A nanobody for an McjB C-terminal domain protein

The most distinctive residue of this site is a phenylalanine on a target helix, an aromatic side chain that several parts of the binder touch at once. The target is a microcin J25-processing protein McjB C-terminal domain-containing protein from Bradyrhizobium, or one domain of it. The binder is a nanobody. Structures and outcomes alike are computed: interfaces were generated by a model and binding was predicted from them, with nothing measured.

Target sequence: MSMGIETIHYYANVFQHLRNLRFRRPRCLEDSVGGYLFLYPYIASLELLVGVKQPPFRAHAWLQSGDLILNDAKRAVEDYSVILRFEK
Starting nanobody: QVQLVESGGGLVQAGGSLRLSCAASGYTSGIRNMGWFRQAPGKEREGVAAMVFSTGNTLYADSVKGRFTISRDKGKNTVYLQMDSLKPEDTATYYCAALYRGRDGVYYVQWGQGTQVTVSS

A model of the two together, with the target as the first chain:
């Protein structure tokens, strides 16, 4: 449910390293940020989500409006636990 | 890099229909999303309809839901806006826009030239 400060610090450090490591998958974050800014004027409910799963550790970013996953399949995101939510 | 050309605007009576087209050319493989904006004189530009290319999901402004439909030829970079049950308040210049990721990894928004839609009462 709620996370302690040590857990929050851990995920913040992991997220920072993922952004710096130039994985083949960093496009999911960049695509989602670009899409958020582009789609922002079209819809009242728009969220940018970042989730994690483990083991092994993986991060993913996607766009959502209500229950609709806009830029990915539902099965591609359903195993992730959301750690960051940016909303309009 | 990406060029967008709109067509299909014109004058129509209230209750009528128009279909707008936006053809993308040039470096089209990087296109992520396409959509339509509109702007009436003295008003702010507003989003109308958009499509997310990776999933085909579509988004609409509340003011046009149920009357306008964005669509795309499968595998092509031409999007359409079918506008039915047109109202005088739909009068505006309609612009196509595309979000694309360039070969340099930078994200760009390209705009078309605009096409006028005028709905008479």
């Amino acid at each position: 449910m709620s996370m302690g400060i040590e857990t929050i610090h851990y995920y913040a450090n992991v997220f920072q390293h993922l952004r710096n490591l130039r994985f083949r998958r960093p496009r999911c974050l960049e695509d989602s940020v670009g899409g958020y800014l582009f789609l922002y004027p079209y819809i009242a409910s728009l969220e940018l989500l970042v989730g994690v799963k483990q083991p092994p550790f993986r991060a993913h970013a996607w766009l959502q409006s209500g229950d609709l996953i806009l830029n990915d399949a539902k099965r591609a995101v359903e195993d992730y636990s959301v750690i960051l939510r940016f909303e309009k | 890099q990406v060029q967008l050309v709109e067509s299909g605007g014109g004058l129509v009576q209230a209750g009528g229909s128009l279909r707008l087209s936006c053809a993308a050319s040039g470096y089209t493989s990087g296109i992520r999303n396409m959509g339509w904006f509109r702007q009436a004189p003295g008003k702010e530009r507003e989003g109308v309809a958009a499509m997310v290319f990776s999933t085909g999901n579509t988004l609409y402004a509340d003011s046009v839901k149920g009357r306008f439909t964005i669509s795309r030829d499968k595998g092509k970079n031409t999007v359409y806006l079918q506008m039915d049950s047109l109202k005088p308040e739909d009068t505006a210049t309609y612009y196509c826009a595309a979000l694309y990721r360039g070969r340099d990894g930078v994200y760009y928004v390209q705009w078309g030239q605009g096409t006028q839609v005028t709905v008479s009462s």

Numbering runs sequentially along each chain. The phenylalanine is the target's F38. Beside it lie the target's L39, Y42 and I43, a greasy patch that continues to L68 and L70. At the other edge the target is charged, with R27 next to E30 and D31. In the starting design, the binder's N33, A97, L99 and V109 touch F38, its CDR2 lies along L70 and N71, and its R32, R101 and Y107 face the charged edge. Each design below changes the running best, which is the best design so far.

1. In this model, L59F appears to leave the binder much worse at binding the target. L59, in the binder's CDR2, rested on the target's L39, I43 and L70, a greasy side chain among greasy neighbors. The model gave no trustworthy placement for F59. Phenylalanine is also greasy but bulkier, so a lack of room is a plausible reason. The starting design remained the running best.

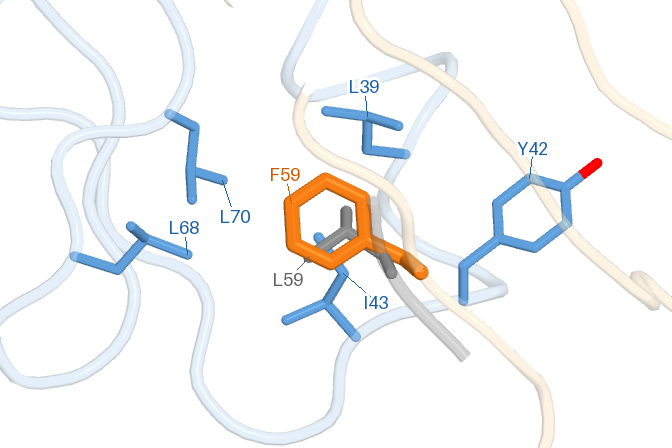
Close-up of L59F, with the old side chain in gray, the new one in orange and target residues L39, Y42, I43, L68 and L70 in blue. These views use one predicted model apiece and draw its polar contacts as dashes; the text goes by what most predictions agree on, which may be fewer bonds.

2. The T55I change seems to hurt, by the model's prediction. T55, in the binder's CDR2, made a side-chain H-bond to the backbone of the target's L70 and touched L70, N71 and D72. I55 had no reliable modelled position. Isoleucine cannot form that H-bond, which may account for the loss. The running best was kept.

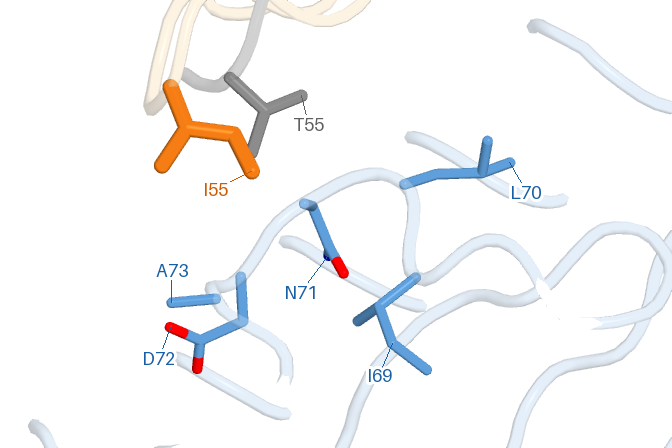
Close-up of T55I beside target residues I69, L70, N71, D72 and A73.

3. Tagged N33T; the binder is now predicted to bind the target less readily. N33, in the binder's CDR1, lay against the target's F38. T33 could not be placed with confidence, so the contacts do not explain the result. The running best was unchanged.

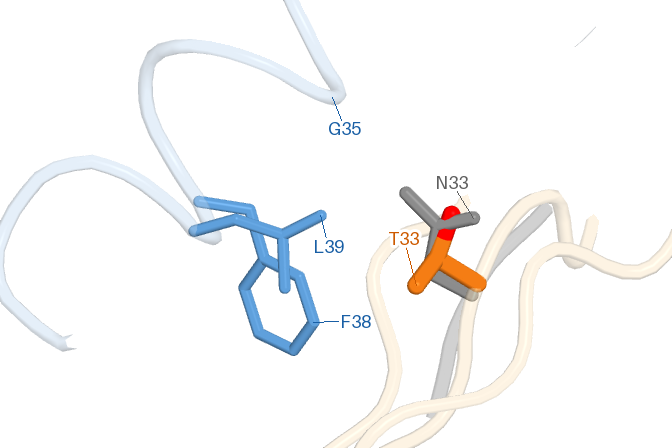
Close-up of N33T beside target residues G35, F38 and L39.

4. mutation: N33S, Y107E | binding call: predicted to be about unchanged relative to the running best. S33 still touched the target's F38. In CDR3, the binder's Y107 had packed on the target's E30 and D31 and H-bonded to D31; E107 lost all of this and set an acid near the acidic D31. Meanwhile the binder's R101 gained a salt bridge with D31, while V52 lost contact with L70 and L99 with G34. The new salt bridge may have offset the repulsion, though with two changes together neither can be judged alone. The pair was not carried forward.

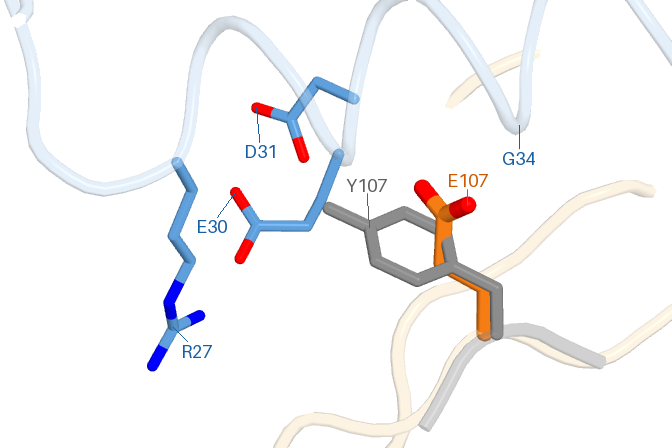
Close-up of Y107E beside target residues R27, E30, D31 and G34.

5. By the model's reckoning, the L99G variant is a stronger binder than the running best. L99, in the binder's CDR3, packed on the target's G34 and F38; G99 made only a marginal contact with F38. Elsewhere in the loop, the binder's R101 gained an H-bond to the backbone of the target's R27 and a salt bridge with D31. Y107 moved its packing from E30 and D31 to G34, giving up an H-bond to D31. Removing the bulky leucine may have let the loop settle differently. L99G was carried forward as the new running best.

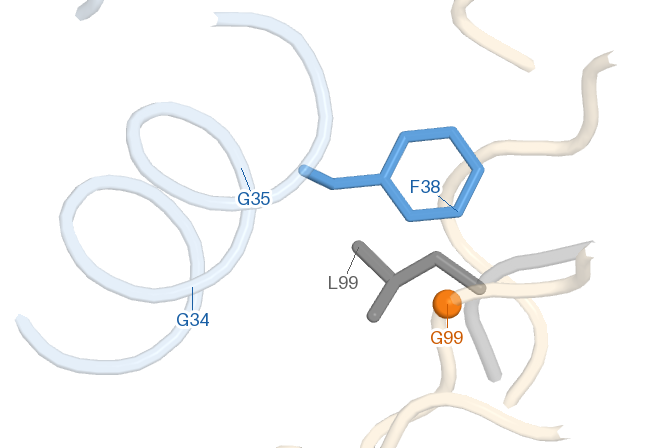
Close-up of L99G beside target residues G34, G35 and F38.

6. In this model, G105R appears to leave the binder about as good at binding the target, neither better nor worse. G105, in the binder's CDR3, had only slight contact with the target's R27 and E30. R105 packed on R27, but that places two positive charges side by side. Added contact and added repulsion may roughly cancel. The L99G design stayed the running best.

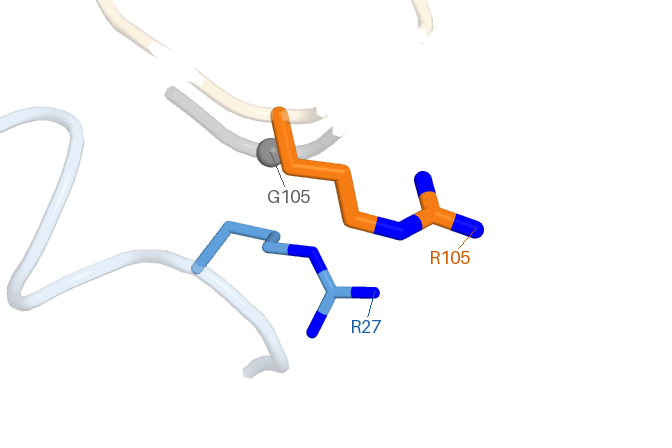
Close-up of G105R beside target residue R27.

7. The V109T change seems to hurt badly, according to the prediction. V109, near the end of the binder's CDR3, packed on the target's F38. T109 had no dependable pose. Threonine is close to valine in size but carries a polar hydroxyl, which probably suits an aromatic neighbor less well. The running best stood.

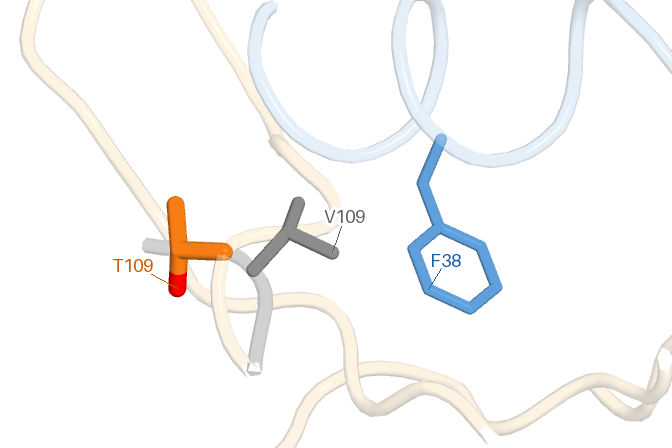
Close-up of V109T, laid onto the earlier design's pose, beside target residue F38.

8. Tagged G35A; the binder is now predicted to bind the target less readily. The binder's own G35, in CDR1, came only lightly near the target's F38 and Y42. A35 packed on F38, yet this extra contact brought no predicted gain. Even a methyl group may be too much in this spot. The change was dropped.

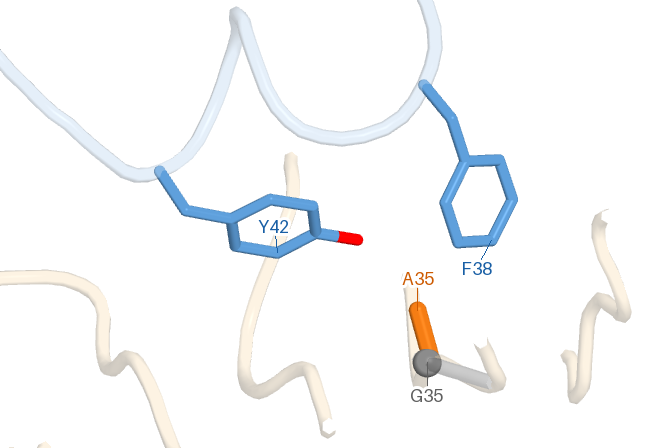
Close-up of G35A in the binder beside target residues F38 and Y42.

9. mutation: L59Y | binding call: predicted to be weakened relative to the running best. In the running best, the binder's L59 touched the target's L39 and I43. Y59 kept I43, gave up L39 and reached L68 and L70, while the binder's Y107 lost its contact with F38. Like phenylalanine in design 1, tyrosine is larger than leucine, and its size may be what the site resists. The running best kept L59.

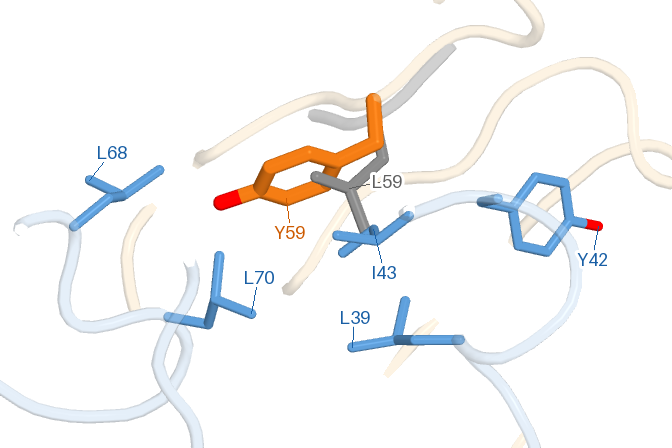
Close-up of L59Y beside target residues L39, Y42, I43, L68 and L70.

10. By the model's reckoning, the T55I variant is a weaker binder than the running best. This is the change of design 2, now made alongside L99G. Here I55 did have a modelled position, and it still packed on the target's L70, N71 and D72. What disappeared was the H-bond to the backbone of L70, so that bond is the likeliest reason for the loss. T55 stayed in the running best.

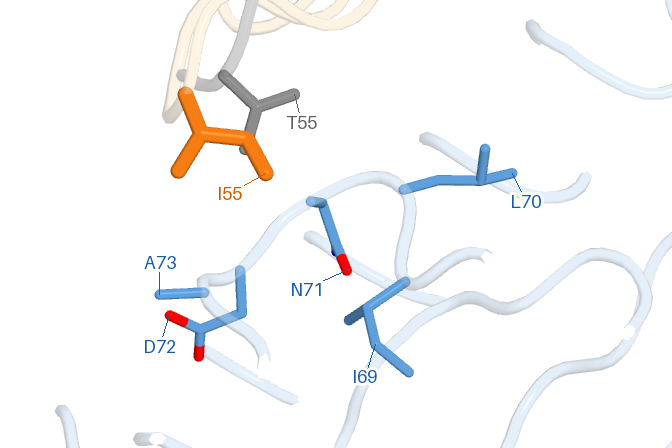
Close-up of T55I, made on the L99G design, beside target residues I69, L70, N71, D72 and A73.

11. In this model, N33A with V52T appears to leave the binder much worse at binding the target. The binder's N33 had touched the target's F38, and V52, in CDR2, had touched L39 and N71. Neither new side chain had a credible placement. Threonine adds polarity near L39, but the two changes came together and the blame cannot be divided. Neither was kept.

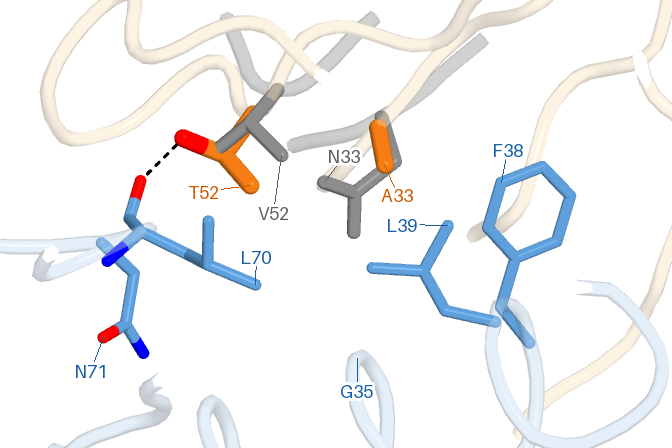
Close-up of V52T and N33A beside target residues G35, F38, L39, L70 and N71.

12. The N33S change seems to hurt, as predicted here. S33 kept the contact that N33 had with the target's F38, but the binder's Y107 lost its own contact with F38. That lost packing may contribute, though the contacts offer little more. The running best retained N33.

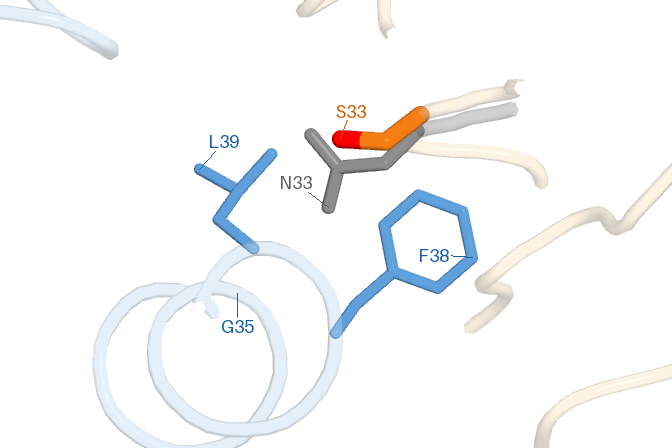
Close-up of N33S beside target residues G35, F38 and L39.

13. Tagged G35L; the binder is now predicted to bind the target far less readily. The binder's G35 had only its light contact with the target's F38 and Y42, and the model could not settle L35 with confidence. Leucine is much larger than alanine, which was already unfavorable here, so crowding is again the natural inference. The binder's G35 was retained.

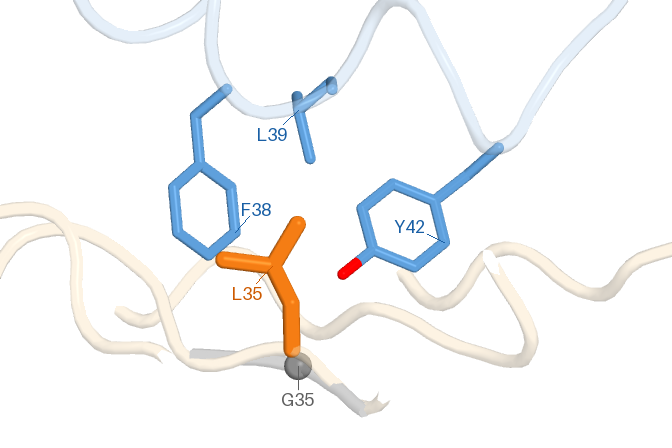
Close-up of G35L in the binder, laid onto the earlier design's pose, beside target residues F38, L39 and Y42.

14. mutation: R101Q | binding call: predicted to be improved relative to the running best. R101, in the binder's CDR3, had H-bonded to the backbone of the target's R27, packed on R27 and formed a salt bridge with D31. Q101 kept the H-bond and the packing on R27, and exchanged the salt bridge for packing on D31. The binder's R103 gained a backbone H-bond to R27, and Y107 gained contact with the target's G35. Taking a positive charge away from R27 may have eased repulsion. R101Q joined L99G in the new running best.

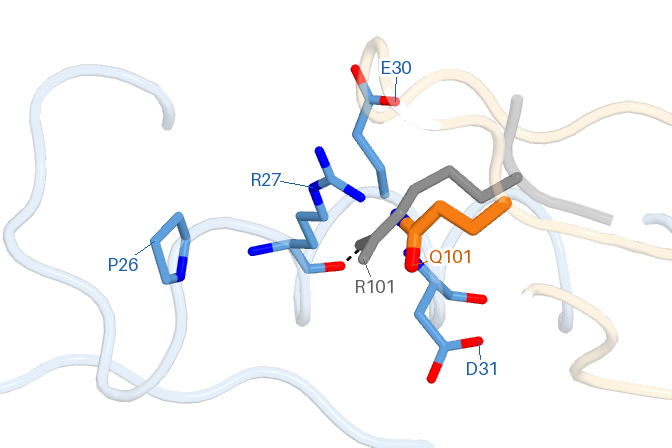
Close-up of R101Q beside target residues P26, R27, E30 and D31.

15. By the model's reckoning, the V109S variant is a far weaker binder than the running best. V109 still packed on the target's F38, and S109 had no trustworthy pose. Serine is smaller and more polar than valine, and, as with threonine, the loss of greasy surface against F38 is a reasonable explanation. V109 was kept.

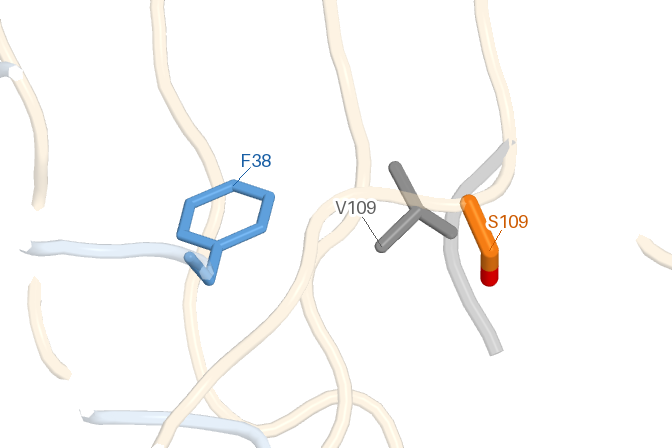
Close-up of V109S, laid onto the earlier design's pose, beside target residue F38.

16. In this model, N33I with V109S appears to leave the binder much worse at binding the target. The binder's N33 now touched the target's F38 and L39, and V109 touched F38. Neither replacement was placed reliably. V109S had already done as much harm alone, so this pair says little about N33I. The running best did not move.

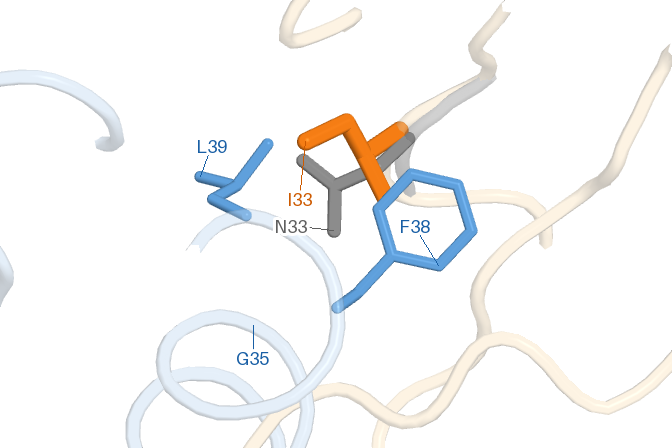
Close-up of N33I, laid onto the earlier design's pose, beside target residues G35, F38 and L39.

17. The N33I change seems to hurt badly on its own, again as a prediction. N33 had its contacts with the target's F38 and L39, while I33 had no confident position. A greasy side chain might be expected to suit these neighbors, so the contacts leave this result unexplained. N33 remained in the running best.

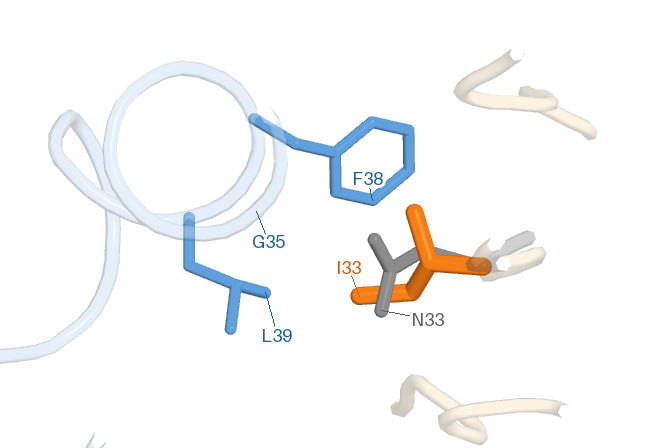
Close-up of N33I alone beside target residues G35, F38 and L39.

18. Tagged N33I, A50P; the binder is now predicted to bind the target more readily. I33 packed on the target's G35, F38 and L39. In CDR2, A50 had touched Y42, whereas P50 touched L39 and I43. The binder's F37 gained F38 and L39 while losing P41, and R45 gained Y42; in exchange, V52 lost L39 and S54 lost an H-bond to the backbone of N71. More greasy contact around F38 and L39 may explain the gain. N33I failed alone and A50P was never tried alone, so the credit belongs to the pair. Both changes were carried forward.

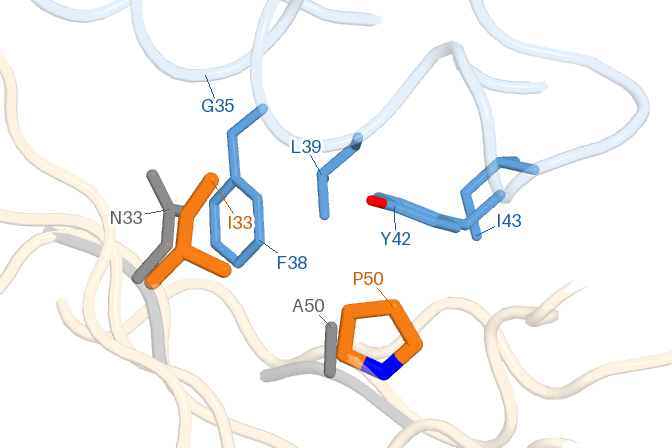
Close-up of N33I and A50P beside target residues G35, F38, L39, Y42 and I43.

The overall best is this last design, which carries N33I, A50P, L99G and R101Q. It is predicted to bind far better than the starting nanobody, through an interface modelled with moderate confidence.

Final nanobody: QVQLVESGGGLVQAGGSLRLSCAASGYTSGIRIMGWFRQAPGKEREGVAPMVFSTGNTLYADSVKGRFTISRDKGKNTVYLQMDSLKPEDTATYYCAAGYQGRDGVYYVQWGQGTQVTVSS

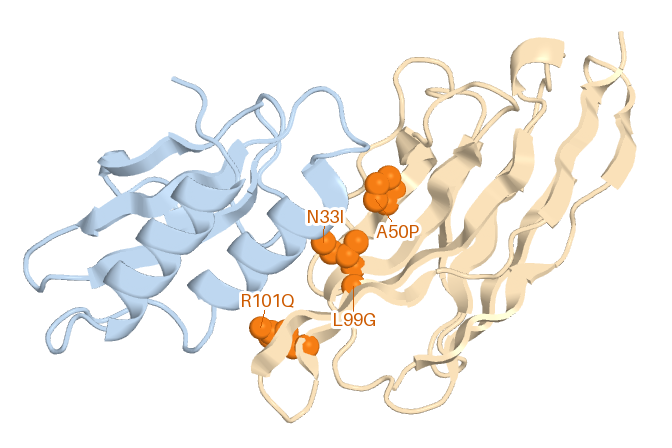
The whole final complex, with the target in pale blue, the binder in pale orange and the side chains that differ from the start as orange spheres.

What does this target want from a binder? Around its F38, the predictions favor greasy side chains. V109 is the clearest case, since both polar replacements were predicted to be far worse. The binder's A97, F37 and W111 also touch F38 in the final model, but were not tested. Facing the target's L39, I43 and L70, position 59 favors leucine over the larger aromatics. At the binder's position 35, glycine is favored, and larger side chains are best avoided.

Along the target's L70 and N71, position 55 needs a side chain that can H-bond to the backbone of L70, as threonine does. N57 makes similar H-bonds to I69 and L70, though it was never varied. Near the target's R27, a neutral, polar glutamine was favored over arginine at position 101, and an extra arginine at 105 brought nothing. At position 99, glycine was favored over leucine, so filling every gap is not always wise.

Position 33 calls for the most caution. Isoleucine was favored only together with proline at position 50, and serine, threonine and isoleucine were each unfavorable alone. The predictions therefore favor treating 33 and 50 as a pair, and testing A50P alone would show how much each contributes.